Target, catechol 2,3-dioxygenase: MITGGNATIFVANMDASLKFYSEVLGLKVSSHYGDHWATVEAGSFTIGLHPTSEKHPAPGTPGSIMIGLGIDESIDAAAARLKSLGVKDVGEVQRDQGGSFVHFSDLDGNELYLWESAKWS

Starting minibinder, 67 residues: SPEEEREAIEQARREFQMLLNLARLSGDKEYVVDLALDVAALAVEANPVLAEVAARYSRKFEEVRNR

This is the structural model for those sequences.
Amino acid sequence: MITGGNATIFVANMDASLKFYSEVLGLKVSSHYGDHWATVEAGSFTIGLHPTSEKHPAPGTPGSIMIGLGIDESIDAAAARLKSLGVKDVGEVQRDQGGSFVHFSDLDGNELYLWESAKWS
Amino acid sequence: SPEEEREAIEQARREFQMLLNLARLSGDKEYVVDLALDVAALAVEANPVLAEVAARYSRKFEEVRNR
Repeated sequence: MITGGNATIFVANMDASLKFYSEVLGLKVSSHYGDHWATVEAGSFTIGLHPTSEKHPAPGTPGSIMIGLGIDESIDAAAARLKSLGVKDVGEVQRDQGGSFVHFSDLDGNELYLWESAKWS
Repeated sequence: SPEEEREAIEQARREFQMLLNLARLSGDKEYVVDLALDVAALAVEANPVLAEVAARYSRKFEEVRNR
């Protein structure tokens, strides 16, 4: 079962974008590492801001936003279900002690990933 | 406090995981990995309690670059 999500957004100007999300939208800045990475919080939903490059989709165009979805089931079960339901381009499950992740595309080619976190308590 | 440290470590881990997922999916892996390594170093400089989680994820970032 999907339990939550996050987004990663390519931006052209970190400071300008961060000002928009923090001041115009009023979201809390949770981290800011110069022009390299920043995060803002909308409740339990994290938006990551990452600088673009010429090899990435241009900011504000298709592919410039990537959606991550958290799950509370085994990553293997979720990946197998995606495949059995006809989802194409289901990637390899990646694992480590911190959790598991698998990427996939929707029917329009928008990139997503499922993420199973190890419990920390 | 121990609770504040645990929360900081978990927050950093989530952010590093977002960067790792981006690097694995990116068409510009070297760029994303280089920035992720810088973020990890800056995170430790700002909060030394993050040293272990940052080191762990730095190894993962390097793995992506070498693939």

The site is a surface of β-strands bordered by loops. Binder helix 1 lies across the strands, meeting target F10, W37, M66, F101 and W115. The loop after it and helix 2 face target Y33, H36 and the stretch from H50 to H56, while helix 3 passes target D96.

Every structure and binding effect described here is a computational prediction, not a measurement. Each candidate is built on and compared with the incumbent, the best design so far, and edits always refer to binder residues.

## Candidate 1: E10R+Y31E

E10R+Y31E leaves predicted binding about the same, so the starting design remains the incumbent. Binder Y31 rests against target H50, P51, T52, S53 and H56 and hydrogen-bonds to the T52 backbone; glutamate replaces all this with a hydrogen bond to S53. Position 10 has little target contact in either form. The contacts do not explain why losing the ring costs so little.

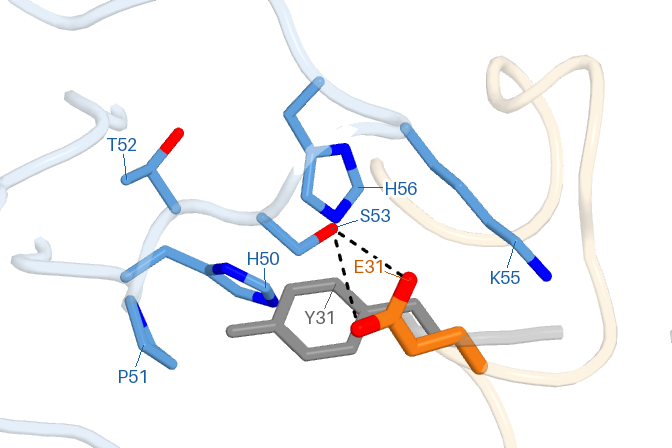
Y31E beside target H50, P51, T52 and S53, with the old side chain gray, the new one orange and target residues blue. Dashes in these pictures mark polar contacts in a single prediction; the discussion ignores those that don't recur across predictions.

## Candidate 2: E15D

E15D is predicted to strengthen binding and becomes the incumbent. In helix 1, the glutamate hydrogen-bonds to target S31 and lies against T39. Aspartate keeps the S31 bond and trades T39 for target W37, which it both touches and hydrogen-bonds to. The shorter side chain probably places its carboxylate where serine and tryptophan can both donate to it.

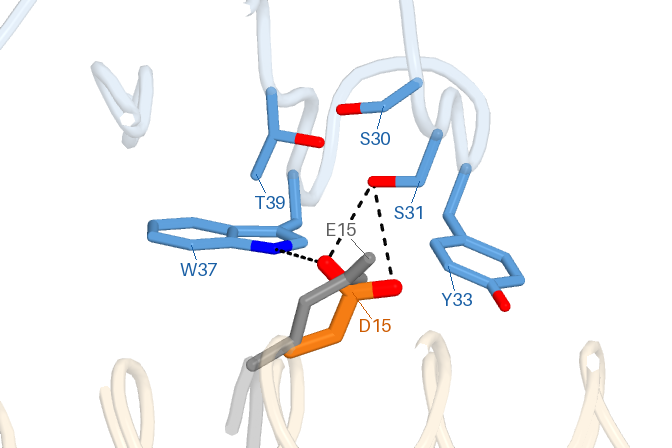
E15D among target S31, W37 and T39.

## Candidate 3: I9L

I9L matches the incumbent in silico and is not kept. Neither isomer holds a lasting target contact from this helix 1 position.

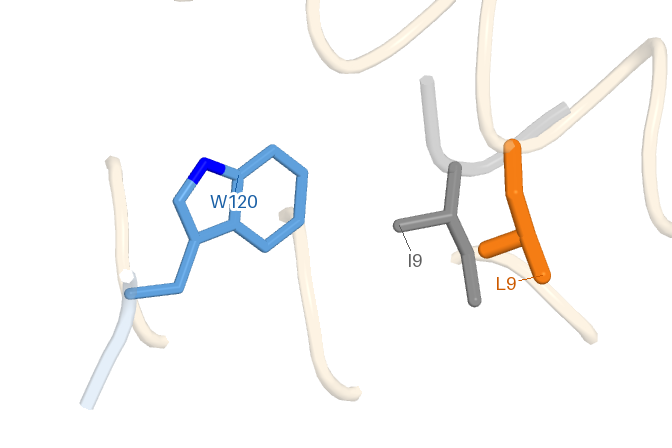
I9L near target W120.

## Candidate 4: R13I+D15V

R13I+D15V is a large predicted loss and is dropped. In the incumbent, binder R13 leans on target W120 and binder D15 bonds to target S31 and W37. The candidate cannot be placed reliably on the target, so its contacts are unknown. Valine cannot make the aspartate's hydrogen bonds, but either edit could be responsible.

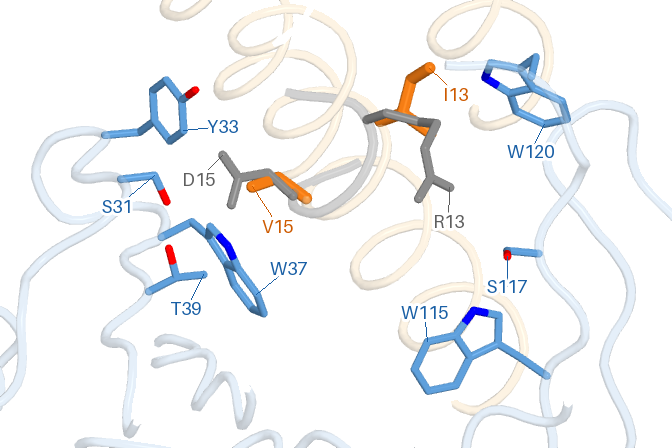
R13I+D15V with target S31, W37, S117 and W120.

## Candidate 5: V32N

With V32N, predicted binding holds level and the incumbent stands. The helix 2 valine only grazes target H50 and H56, whereas asparagine hydrogen-bonds to H56. The new bond may merely repay the cost of taking the amide out of water.

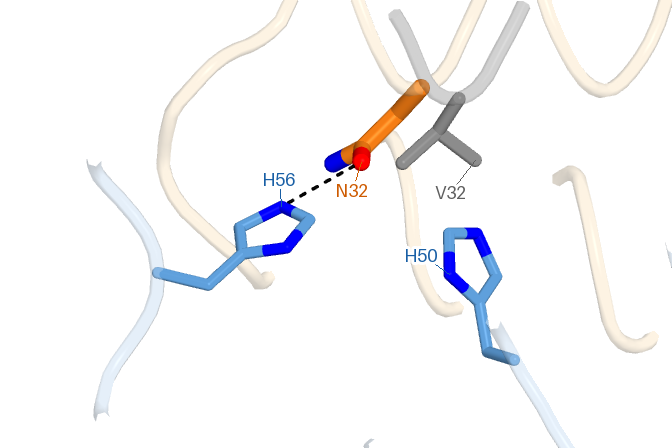
V32N next to target H50 and H56.

## Candidate 6: Q11R+L22I

Q11R+L22I performs about like the incumbent in silico and is set aside. Binder L22 sits on target T8, F10, H50 and M66, and isoleucine occupies much the same patch, exchanging M66 for W37. At position 11, arginine loosens the contact with target S30. The patch seems to accept either aliphatic shape, though the two edits could offset each other.

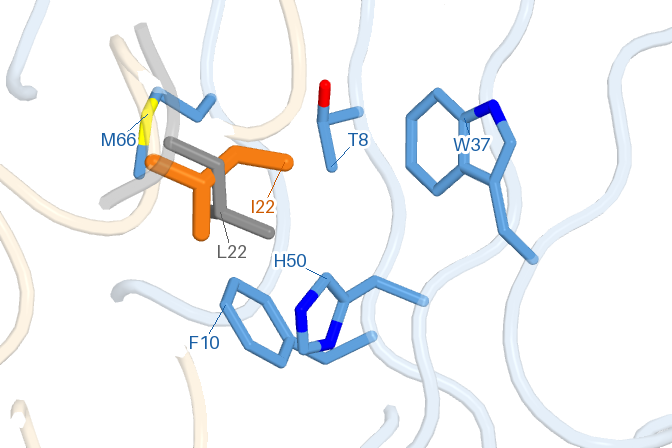
L22I among target T8, F10, W37, H50 and M66.

## Candidate 7: L19F

L19F is predicted to weaken binding sharply and is dropped. The helix 1 leucine presses against target W37; with phenylalanine, no dependable binding arrangement emerges. A larger, rigid ring probably fits poorly beside the tryptophan.

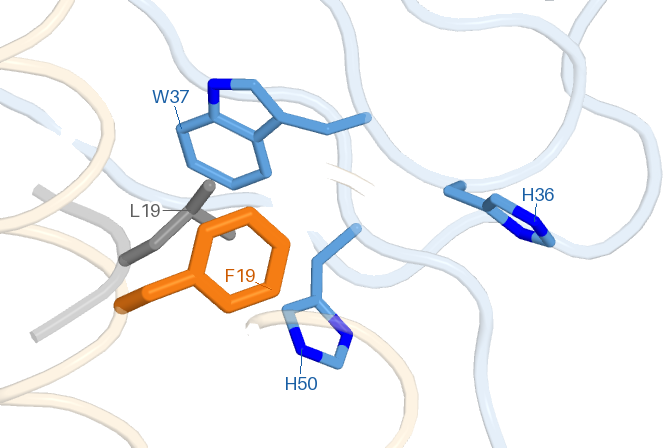
L19F beside target H36, W37 and H50.

## Candidate 8: G27K

G27K outperforms the incumbent in silico and is carried forward with E15D. In the loop between helices 1 and 2, glycine and lysine alike only brush target K55 and H56. Direct contacts therefore do not account for the gain.

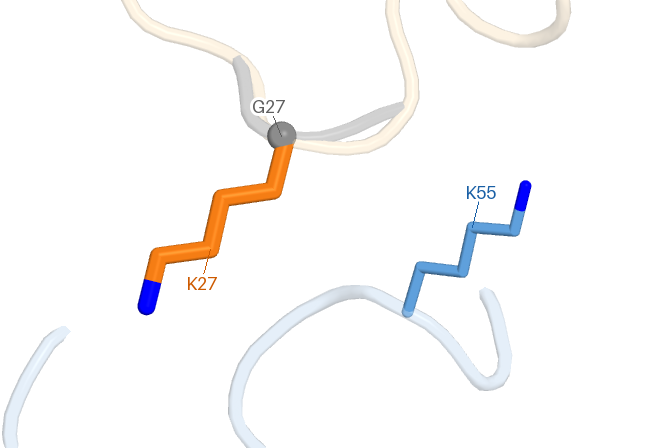
G27K near target K55.

## Candidate 9: S26N+A43S

S26N+A43S is predicted to diminish binding greatly and is not kept. In the loop, asparagine retains the serine's hydrogen bond to target H56 and also presses against that residue. In helix 2, position 43 still meets target Y33, now with a hydroxyl. Crowding in the loop or added polarity against the ring could be at fault; the pair does not separate them.

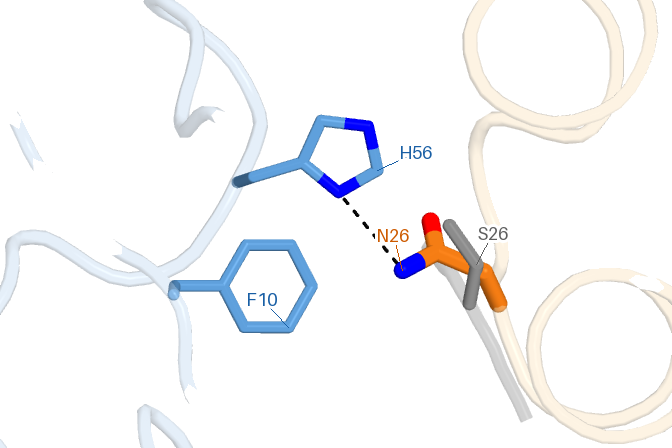
S26N with target F10 and H56.

## Candidate 10: L25P

L25P underperforms by a wide margin in silico and is dropped. The leucine covers target M66, F101 and H103, while proline reaches only H103. Besides giving up hydrophobic contact, proline lacks a backbone NH and probably distorts the end of helix 1.

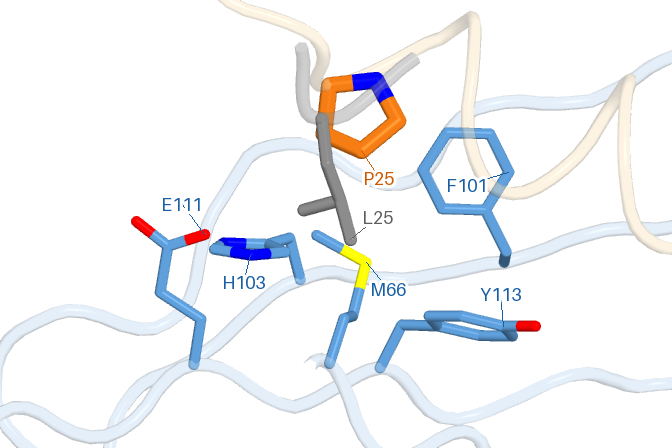
L25P facing target M66, F101 and H103.

## Candidate 11: R56L

R56L brings no appreciable predicted change, and the incumbent stays. The helix 3 arginine lies against target W120, and leucine meets target Q97 instead, apparently an even trade.

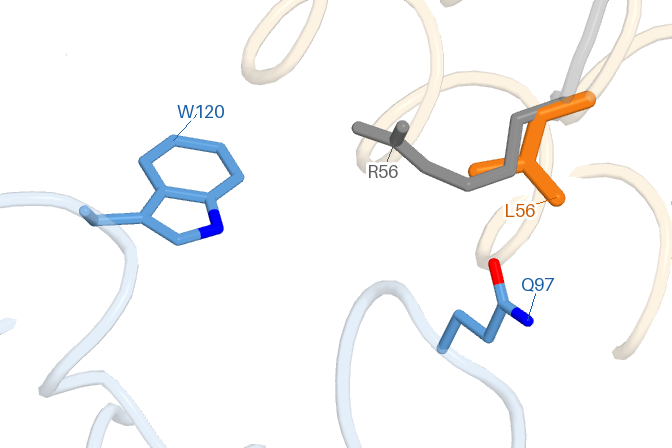
R56L with target Q97 and W120.

## Candidate 12: L35T

L35T is predicted to be neutral for binding and is not adopted. Both helix 2 side chains touch target H36, with threonine contacting target H50 in place of P51. This spot seems to tolerate a smaller, more polar residue.

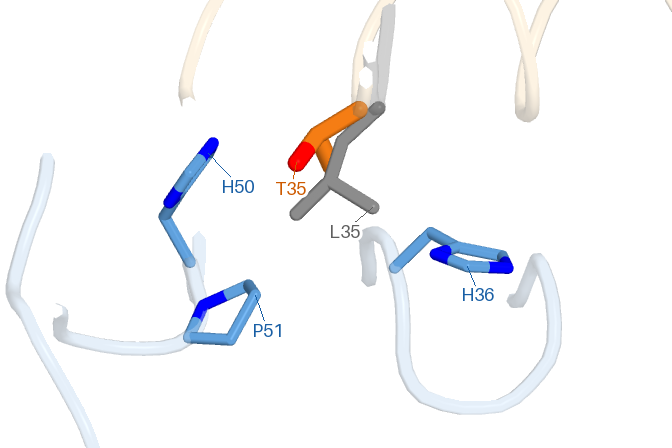
L35T beside target H36, H50 and P51.

## Candidate 13: D15T+R56W

For D15T+R56W the prediction is a large loss, so the incumbent stands. Threonine keeps the hydrogen bonds to target S31 and W37, and tryptophan adds target Q97 and G98 to the arginine's contact with W120. Binder N21 loses touch with target F101, but the contacts hardly explain so large a drop. Threonine's lack of charge or its β-branching, unfavorable in helices, may matter, though neither edit is isolated.

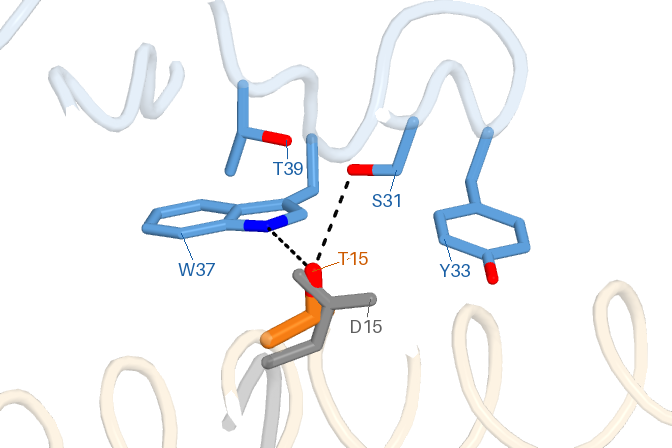
D15T among target S31, Y33 and W37.

## Candidate 14: R56W+K60F

R56W+K60F is predicted to boost binding, and both edits join E15D and G27K in the incumbent. Tryptophan keeps the contact with target W120 and adds A118, while position 60 moves from target D96 to Q97 and G98. Elsewhere, binder I9 now reaches target W120, binder L20 meets target G98, and binder R24 hydrogen-bonds to that glycine's backbone.

The two aromatic rings plausibly seat helix 3 more snugly against these target loops, although neither can be credited alone. Because R56W is accommodated here, D15T becomes the likelier cause of the loss in candidate 13.

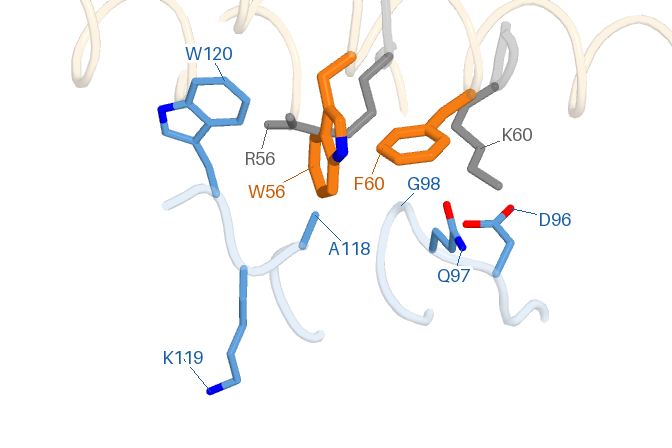
R56W+K60F with target D96, Q97, G98, A118 and W120.

## Candidate 15: L42A

L42A is on a par with the incumbent in silico and is not kept. The helix 2 leucine rests on target Y33, which alanine scarcely reaches, suggesting that this contact contributes little.

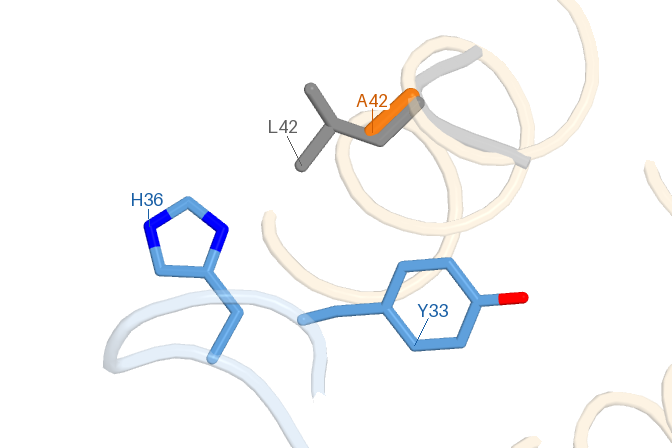
L42A near target Y33 and H36.

## Candidate 16: M18A+K27G

M18A+K27G is predicted to weaken binding and is dropped. The helix 1 methionine spans target N6, W37 and T46, whereas alanine retains only W37. Position 27 still just skims target K55 and H56. The smaller footprint at 18 may hurt, but K27G undoes an earlier predicted gain and could explain the loss itself.

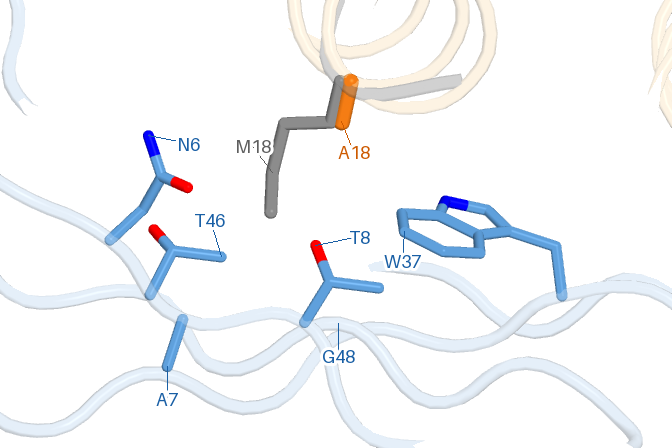
M18A facing target N6, W37 and T46.

## Candidate 17: D15V+Y31D

D15V+Y31D underperforms heavily in silico and is not kept. Valine touches target Y33 and W37 but forfeits the hydrogen bonds to S31 and W37. Aspartate at 31 gives up the tyrosine's hold on target H50 through S53, and binder S26 and D28 lose their bonds to target H56 and S53. Those loop bonds also vanish in candidate 1 with little effect, which points toward D15V without clearing Y31D.

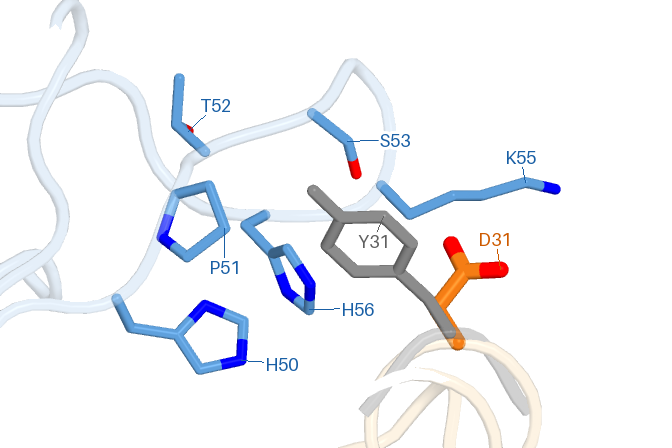
Y31D beside target H50, P51, T52, S53 and H56.

## Candidate 18: R13Y+L19F

R13Y+L19F gives a steep predicted loss, leaving the incumbent in place. Tyrosine preserves the contact with target W120 and hydrogen-bonds to S117. Phenylalanine touches target H50 as well as W37, while binder D38 parts from target H36. The added contacts do not explain the outcome, but L19F is also a large predicted loss alone and is the probable cause.

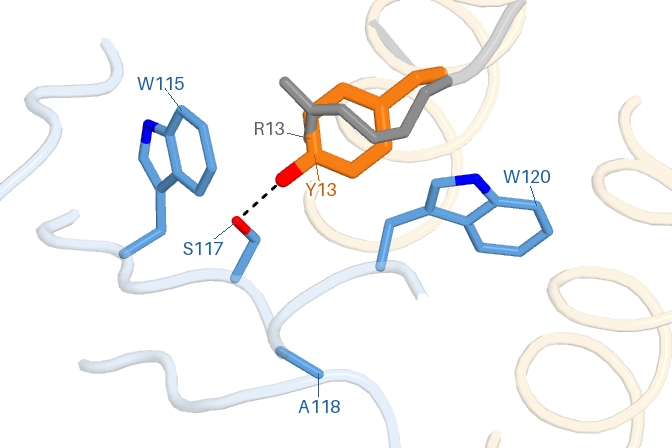
R13Y with target W115, S117 and W120.

## What the target favors

The best design is candidate 14, which carries E15D+G27K+R56W+K60F. It far outperforms the start in silico, and its interface is modelled with confidence.

Final sequence: SPEEEREAIEQARRDFQMLLNLARLSKDKEYVVDLALDVAALAVEANPVLAEVAAWYSRFFEEVRNR

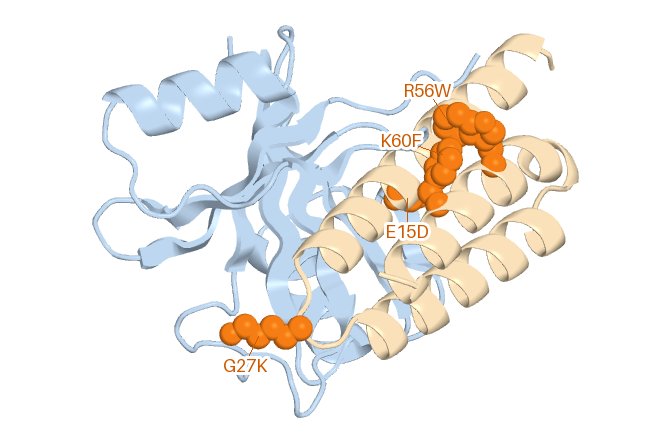
The final complex, with the target pale blue, the binder pale orange and the E15D+G27K+R56W+K60F side chains as orange spheres.

The predictions favor an interface carried by binder helix 1. Position 15 does best with aspartate, a short, charged acceptor for target S31 and W37. Leucine suits position 19 against target W37, and position 25 against target M66, F101 and H103. Position 22 appears to take either leucine or isoleucine over target F10, and methionine at 18 covers more surface than alanine, though its own contribution is unresolved.

Around that core, the predictions favor lysine at loop position 27, for reasons the contacts do not reveal, and the binder's aromatic pair W56 and F60 against target A118, W120, Q97 and G98. Helix 2 is more permissive, with V32N, L35T and L42A each predicted to be neutral.

The clearest things to avoid are phenylalanine at 19 and proline at 25. Every candidate with β-branched valine or threonine at 15 is also a large predicted loss, always alongside a second edit, and the combination S26N+A43S fares similarly.